The target was the ribonuclease P protein component of a Clostridiales bacterium: MLKTTQTLRWNYEFSRVYKRGKFATGRYLSVHCFKRSPSLKHNQTRIPIDIVRVGFTNGHGRRTAVARNRAKRLLRAAFSVYEPSVKKGYDIVFLMKATVDLPTYQEVEKELGRHLSKLDLLIDGE

The starting binder was a nanobody, numbered here sequentially along its chain: DVQLQASGGGSVQAGGSLRLSCVASQNIIDRMMMGWYRQVPGSQRERVALIVARFSSLAGSVEGRFTISRDNAKNSIYLQMNNLKPEDSAVYYCRAIRGESYWGQGTQVTVSS

The two are predicted to dock like this:
Amino acid sequence: MLKTTQTLRWNYEFSRVYKRGKFATGRYLSVHCFKRSPSLKHNQTRIPIDIVRVGFTNGHGRRTAVARNRAKRLLRAAFSVYEPSVKKGYDIVFLMKATVDLPTYQEVEKELGRHLSKLDLLIDGE
Amino acid sequence: DVQLQASGGGSVQAGGSLRLSCVASQNIIDRMMMGWYRQVPGSQRERVALIVARFSSLAGSVEGRFTISRDNAKNSIYLQMNNLKPEDSAVYYCRAIRGESYWGQGTQVTVSS
């Protein structure tokens, strides 16, 4: 990950993204985003506005640790190719939907990019 | 620094086709967001197409007529323009984004009725 990318660590941070943010969803995964205010803090420390923070998770029903870890790995790998183009100042959660079979990397990468574009999270500099 | 060289513009009658090419100076376009933009004098630049990783999109006004593609081996992106209309006449620019934005020089497309 880039130095300007951090991971979300606390359950309340994920909950905030889900409850107060926007989302895009498709066949394999959803993306949720929350734009941080400049005043947002964790443990009295201001969260920098010039970073993006990300979390990778599974939907309900993915039962084995192996499958859950593979799903997170697919999301992380797909995010890495978009990461240089992702806007700063957001908390973003990537959720792999529970299915019988995990999608291919190519399917994840394509759908993840579509969601980022729909949520206006890609830097296009206009 | 990434330098971009756009080419393939020209004059064509309505209904015709052109293919624009944009060659990057370095083998890194697979890691950048790339796009095509166009500008008519007196107007803001309009995004025509975007490609990043396996995701691509086209502006609604050109969807179904234009196609964006990338060839990482040739370090290039392309804009295939079919069924051209007079309103497609503009200077076309390619762009690469990786934190900063890099622009190619424009290439003129002129479509006569």
């Amino acid at each position: 990950m880039l130095k300007t990318t951090q991971t979300l660590r606390w359950n309340y941070e994920f909950s905030r993204v889900y409850k107060r943010g926007k989302f895009a969803t498709g066949r394999y995964l959803s993306v949720h985003c929350f734009k941080r205010s400049p005043s947002l803090k964790h443990n009295q420390t201001r969260i920098p506005i010039d970073i993006v923070r990300v979390g990778f998770t599974n939907g309900h029903g993915r039962r084995t640790a192996v499958a859950r870890n593979r799903a997170k790995r697919l999301l992380r790998a797909a995010f890495s190719v978009y990461e240089p183009s992702v806007k700063k100042g957001y908390d973003i959660v990537f959720l792999m939907k529970a299915t019988v079979d995990l999608p291919t990397y190519q399917e994840v990468e394509k759908e993840l990019g579509r969601h980022l574009s729909k949520l206006d999270l890609l830097i296009d500099g206009e | 620094d990434v330098q971009l060289q756009a080419s393939g513009g020209g004059s064509v009658q309505a209904g015709g086709s052109l293919r624009l090419s944009c060659v990057a100076s370095q083998n890194i376009i697979d890691r950048m967001m790339m796009g095509w933009y166009r500008q008519v004098p007196g107007s803001q630049r309009e995004r025509v197409a975007l490609i990043v990783a396996r995701f691509s999109s086209l502006a609604g006004s050109v969807e179904g007529r234009f196609t964006i593609s990338r060839d990482n081996a040739k370090n290039s992106i392309y804009l295939q323009m079919n069924n051209l209309k007079p309103e497609d006449s503009a200077v076309y620019y390619c762009r690469a984004i990786r934190g900063e934005s890099y622009w190619g020089q424009g290439t003129q497309v002129t479509v006569s009725s």

The site lay across the target's helical stretches Ser80–Ser85 and Tyr105–Ser117 and its C-terminal tail, Leu122–Glu126. The binder's CDR2 sat against the helices, while CDR1, CDR3 and the framework met the tail. All structures and effects on binding were computed, and none was measured.

The first candidate changed Met33 to Gln in CDR1 and Val52 to Ile in CDR2. The methionine had rested against the target's Ser85 and Leu122–Asp124, the valine against Tyr82. This binder was predicted to outbind the starting design and became the parent. Gln33 hydrogen-bonded to Ser85 and the Ile123 backbone, while Ile52 reached Leu122 as well as Tyr82. Either the polar anchoring or the fuller hydrophobic packing could have helped.

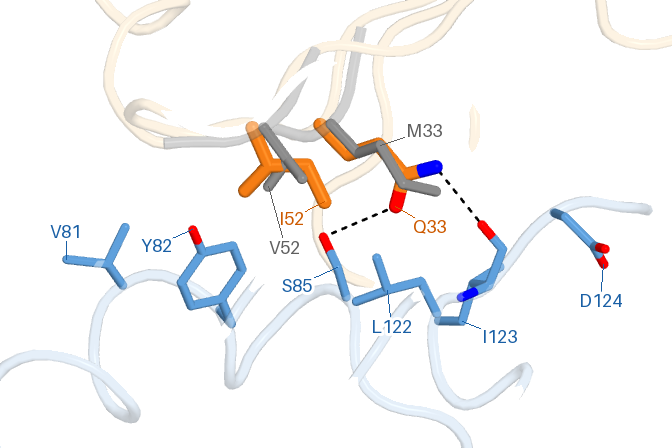
Met33 to Gln and Val52 to Ile near the target's Tyr82, Ser85, Leu122 and Ile123, with old side chains gray, new ones orange and target residues blue. In every panel, a dashed line is a polar contact in that particular model; the text goes by what most predictions agree on, which may be fewer bonds.

Next came Ala53 to Trp and Phe55 to Met. Ala53 had touched the target's Glu109, and Phe55 had lain against Tyr82, Gly113, Arg114 and Ser117. The variant showed far poorer predicted binding and could not be placed reliably. Crowding by the indole or loss of the flat phenyl ring may have been responsible.

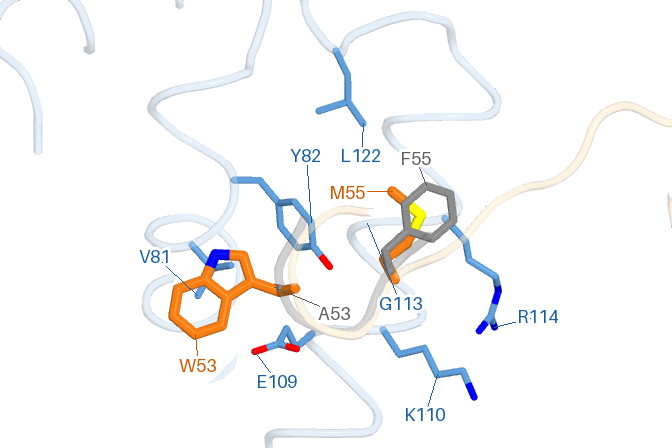
Ala53 to Trp and Phe55 to Met, with the target's Tyr82, Glu109, Gly113 and Arg114.

The binder's Arg54, which touched the target's Gln106 and formed a salt bridge with Glu109, was then changed to Tyr. The result was a decline in modelled binding. Tyrosine lay against Gln106, Glu109 and Lys110 and made a backbone hydrogen bond with Glu109, but this apparently could not replace the charge pair.

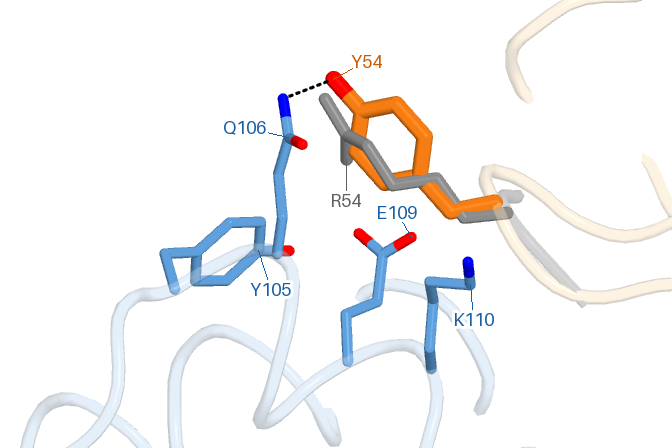
Arg54 to Tyr beside the target's Gln106, Glu109 and Lys110.

Another candidate combined Ala53 to Gly, Phe55 to Asp and, in CDR3, Arg98 to Lys. The first two positions had met the target's Glu109 and the patch around Tyr82, respectively, while Arg98 only grazed Pro84. It was computed to engage the target much less strongly than the parent, with no dependable placement. Burying a carboxylate where a phenyl ring had been was the likeliest cost, though this was not tested alone.

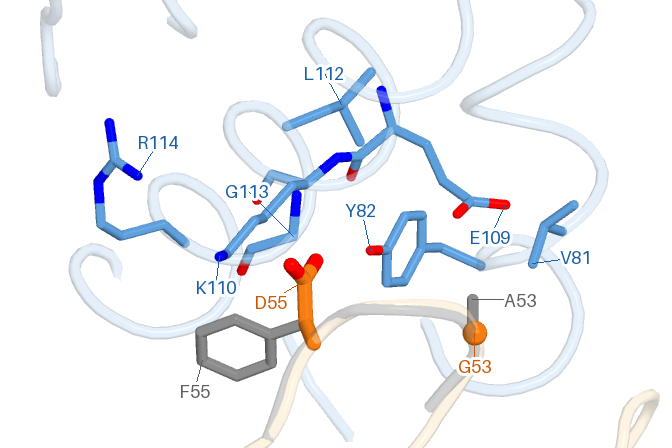
Phe55 to Asp and Ala53 to Gly, overlaid on the parent's pose, with the target's Tyr82, Glu109 and Gly113.

Arg54 to Lys, at the salt bridge to the target's Glu109, was paired with Ile97 to Leu, in a CDR3 residue that touched Ile123. According to the prediction, this variant bound worse than the parent. Leu97 kept its contact, but Lys54 lost both the salt bridge and Gln106. Positive charge alone seemed insufficient, perhaps because lysine lacks arginine's reach and broad guanidinium group.

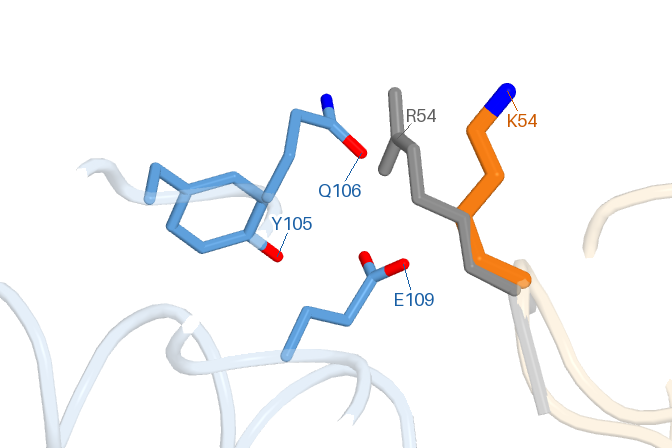
Arg54 to Lys near the target's Gln106 and Glu109.

The same positions, facing Glu109 and Ile123 on the target, then took Arg54 to His and Ile97 to Trp. The forecast was essentially no change in binding, and the parent was retained. His54 hydrogen-bonded to Glu109, and Trp97 spread onto Pro84 and Ser85. The hydrogen bond may have stood in for the salt bridge, or the larger ring may have offset a loss.

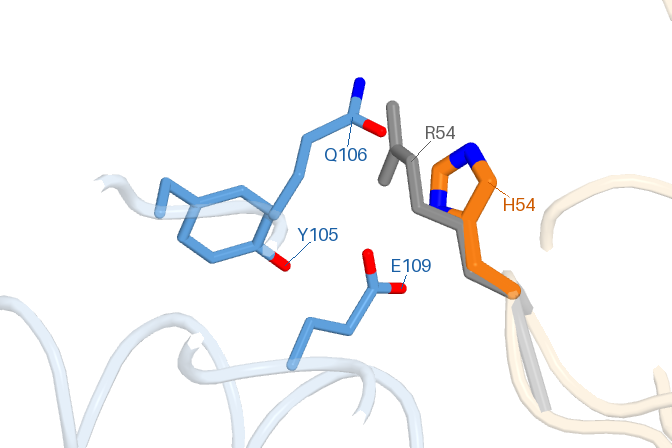
Arg54 to His near the target's Gln106 and Glu109.

Arg54 to Glu reversed the charge opposite the target's Glu109. This binder was predicted to underperform the parent badly, and its position was uncertain. Repulsion between the carboxylates was the natural explanation.

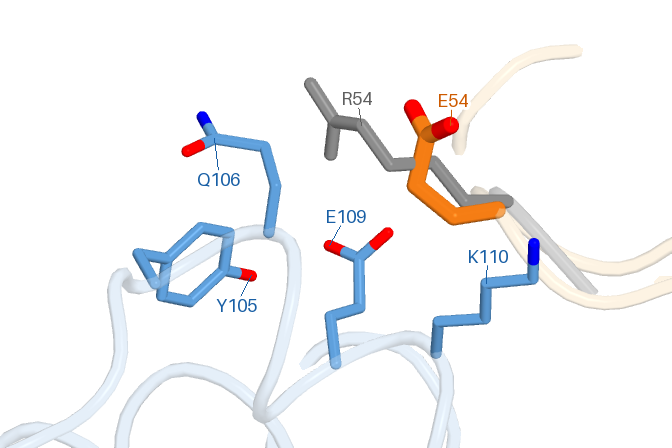
Arg54 to Glu, with the target's Gln106, Glu109 and Lys110.

Phe55 to Tyr, in the patch by the target's Tyr82 and Gly113, came with Arg95 to His, in a CDR3 residue that skimmed Asp124–Glu126. The variant showed much poorer computed binding and no trustworthy pose. The added hydroxyl may have lacked room, but the histidine could also have been at fault.

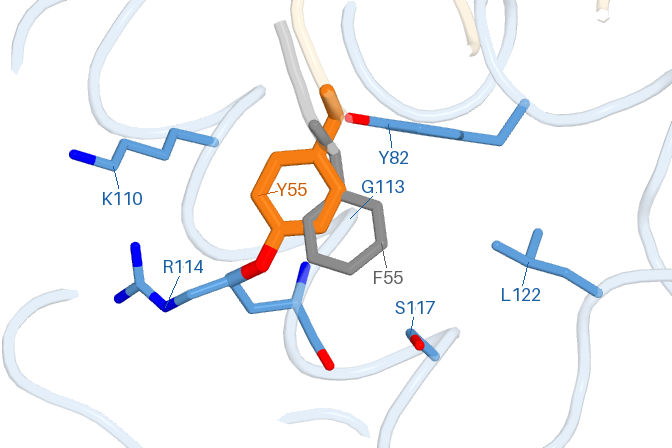
Phe55 to Tyr, with the target's Tyr82, Gly113, Arg114 and Ser117.

Phe55 to Trp, made alone, enlarged the ring lying against the target's Tyr82, Gly113, Arg114 and Ser117. It brought a decline in predicted binding. The indole gained Leu122 but lost Arg114, and the binder's Gln33 packed less closely against Ser85. Glycine leaves a flat patch on a helix, and this one seemed better sized for a phenyl ring.

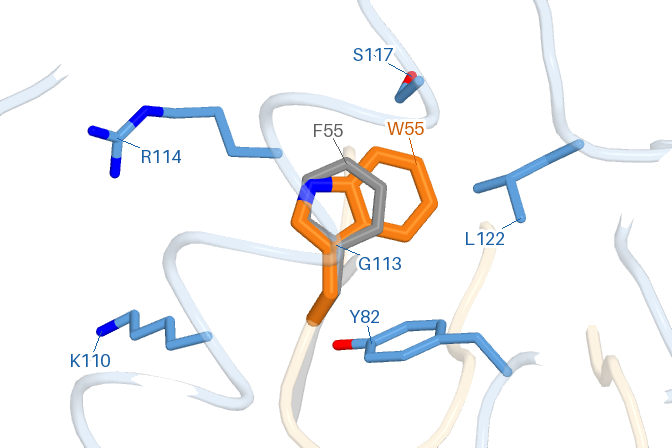
Phe55 to Trp among the target's Tyr82, Gly113, Arg114, Ser117 and Leu122.

Ile52 to Phe and Phe55 to Leu altered two residues that shared the target's Tyr82, with Ile52 also touching Leu122. The variant was expected to engage the target far less strongly than the parent, and no convincing arrangement emerged. Both replacements were hydrophobic, which suggested that shape mattered here too.

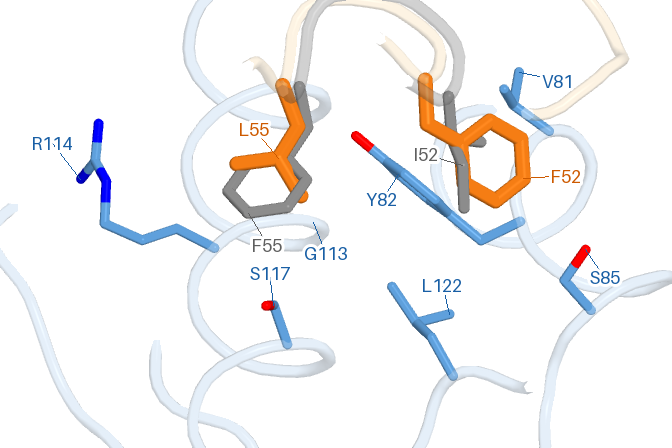
Ile52 to Phe and Phe55 to Leu, with the target's Tyr82, Gly113 and Leu122.

In CDR3, Ile97 to Tyr and Arg98 to Tyr replaced a contact with the target's Ile123 and a glancing one with Pro84. By the prediction, this variant bound better, and it became the parent. Tyr97 kept Ile123, Tyr98 settled against Pro84, and the framework's Tyr37 gained a hydrogen bond to the Gly125 backbone. Aromatic rings stack well on proline, a plausible contribution, although the mutations were not separated.

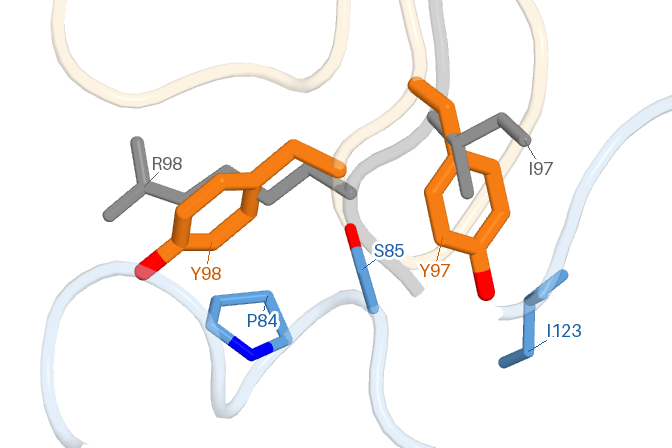
Ile97 to Tyr and Arg98 to Tyr beside the target's Pro84, Ser85 and Ile123.

On this parent, Arg54 to Tyr was combined with Ser101 to Asp in CDR3. The arginine had been bridging to the target's Glu109, and the serine brushed Glu126. The prediction was a worse binder. Tyr54 again lacked the salt bridge, probably the main cost given its earlier result, and Asp101 found no lasting partner.

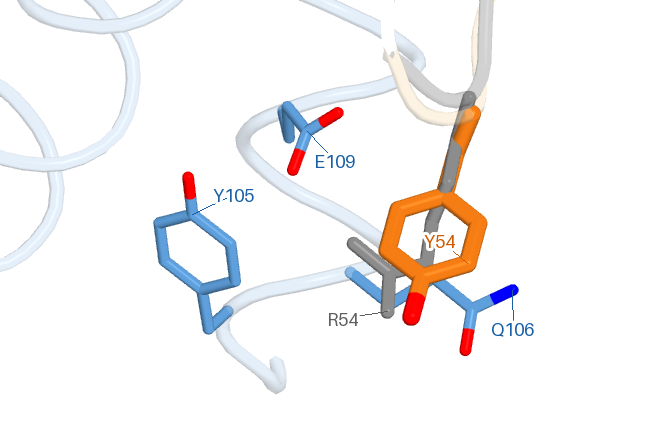
Arg54 to Tyr near the target's Gln106 and Glu109.

Ala53 to Gly, Ser57 to Glu and Ser101 to Asp followed. The alanine had touched the target's Val81 and Glu109, while the serines lightly met Ser117 and Glu126, respectively. This binder was predicted to outbind the parent and replaced it. Glu57 hydrogen-bonded to Ser117, whereas Gly53 and Asp101 made only faint contact. Elsewhere on the binder, Tyr37 bonded to Asp124, Tyr97 reached Ser85 and Trp103 met Gly125. The longer reach of Glu57 may have helped, but credit could not be assigned. Gly53 and Asp101 were evidently tolerable, despite their earlier appearances.

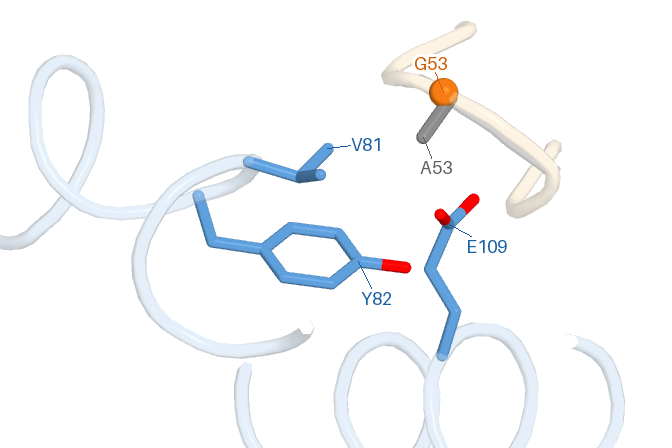
Ala53 to Gly near the target's Val81, Tyr82 and Glu109.

Phe55 to Thr and Arg95 to Thr shortened side chains that had rested on the target's Tyr82 patch and Gly125, respectively. The variant showed far poorer modelled binding, with no credible placement. Threonine was probably too small to cover the surface that Phe55 had buried, though the Arg95 mutation may have added to the loss.

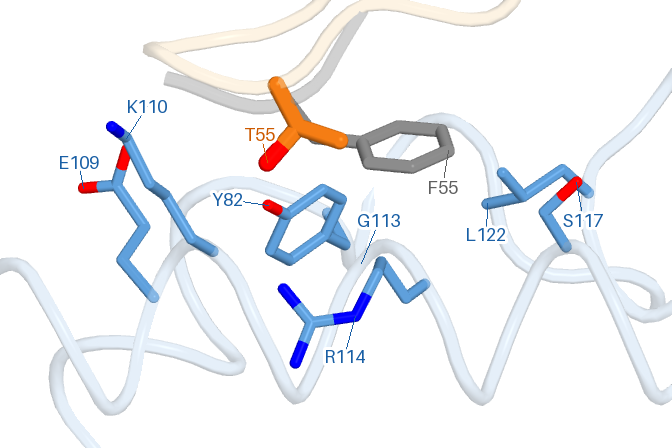
Phe55 to Thr, overlaid on the parent's pose, with the target's Tyr82, Gly113, Arg114 and Ser117.

Gln33 to Glu changed the residue hydrogen-bonded to the target's Ser85 and Ile123 backbone, and Ile52 to Val trimmed the one touching Tyr82 and Leu122. Predicted binding fell steeply, and the pose became unreliable. Valine had been compatible with the starting complex, so suspicion fell on Glu33, which cannot donate a hydrogen bond when ionized and would bring negative charge toward an acidic tail.

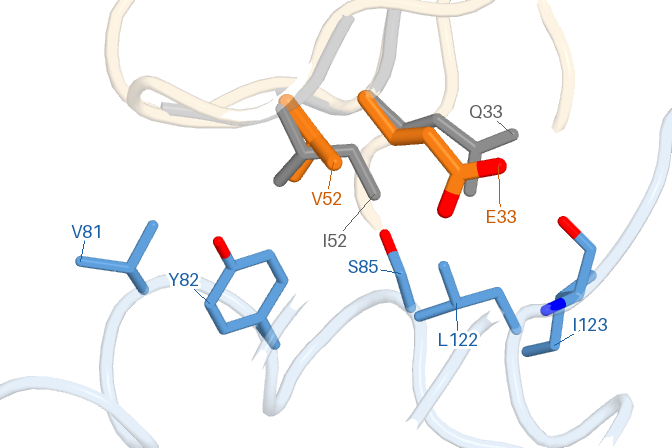
Gln33 to Glu and Ile52 to Val, overlaid on the parent's pose, with the target's Tyr82, Ser85, Leu122 and Ile123.

Arg95 to Phe, made alone, replaced the side chain resting on the target's Gly125. The variant was computed to engage the target more strongly than the parent and was kept. Phe95 held the same contact, and the binder's Asp101 gained a hydrogen bond to the Glu126 backbone. A flat ring may have suited the exposed glycine backbone better than a flexible, charged chain.

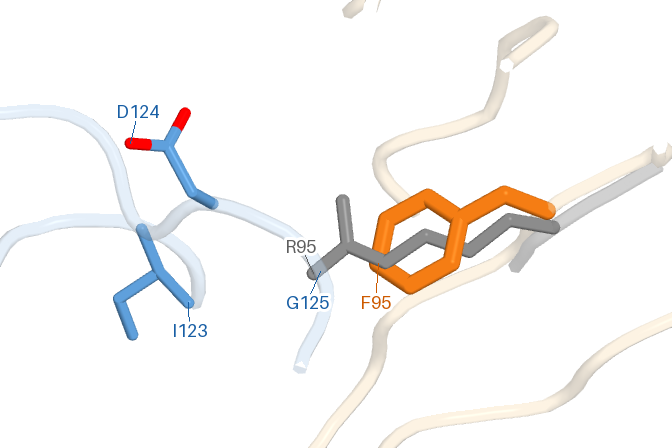
Arg95 to Phe beside the target's Ile123, Asp124 and Gly125.

That candidate was the best overall, predicted to bind far better than the start and with a confidently modelled interface. It carried Gln33, Ile52, Gly53, Glu57, Phe95, Tyr97, Tyr98 and Asp101: DVQLQASGGGSVQAGGSLRLSCVASQNIIDRMQMGWYRQVPGSQRERVALIIGRFSELAGSVEGRFTISRDNAKNSIYLQMNNLKPEDSAVYYCFAYYGEDYWGQGTQVTVSS

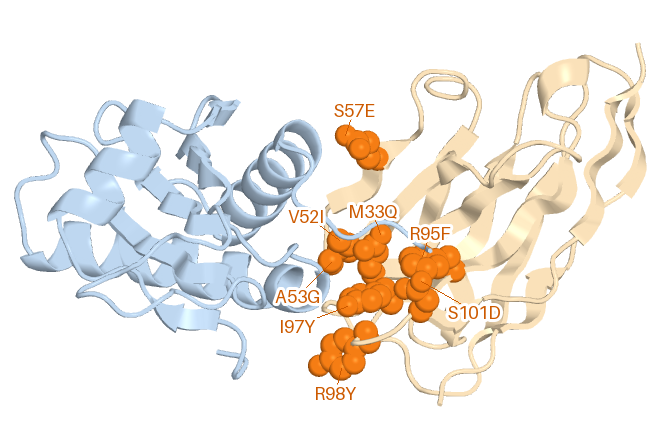
The final complex, with the target pale blue, the binder pale orange and side chains that differ from the start as orange spheres.

Along the target's helices, the predictions favored a binder with Phe55 over Tyr82 and Gly113, and Arg54 paired with Glu109. Every candidate that replaced Phe55 fared worse, although only tryptophan was tested alone. At binder position 54, glutamate was very costly, tyrosine and lysine appeared in weaker designs, and histidine only tied, in company with Trp97.

Toward the tail, the predictions favored Phe95 against the target's Gly125, with the framework's Tyr37 and Trp103 alongside and Arg47 bridging to Asp124. The unchanged Arg31 also paired with the target's Glu83. With less certain individual credit, they favored a neutral amide at binder position 33 for Ser85 and the Ile123 backbone, isoleucine at 52 for Tyr82 and Leu122, aromatics at 97 and 98 for Ile123 and Pro84, and a hydrogen-bond acceptor at 57 for Ser117. The things to avoid were acids at 33, 54 or 55, reshaping the ring at 55 and, more tentatively, bulky aromatics at 52 or 53.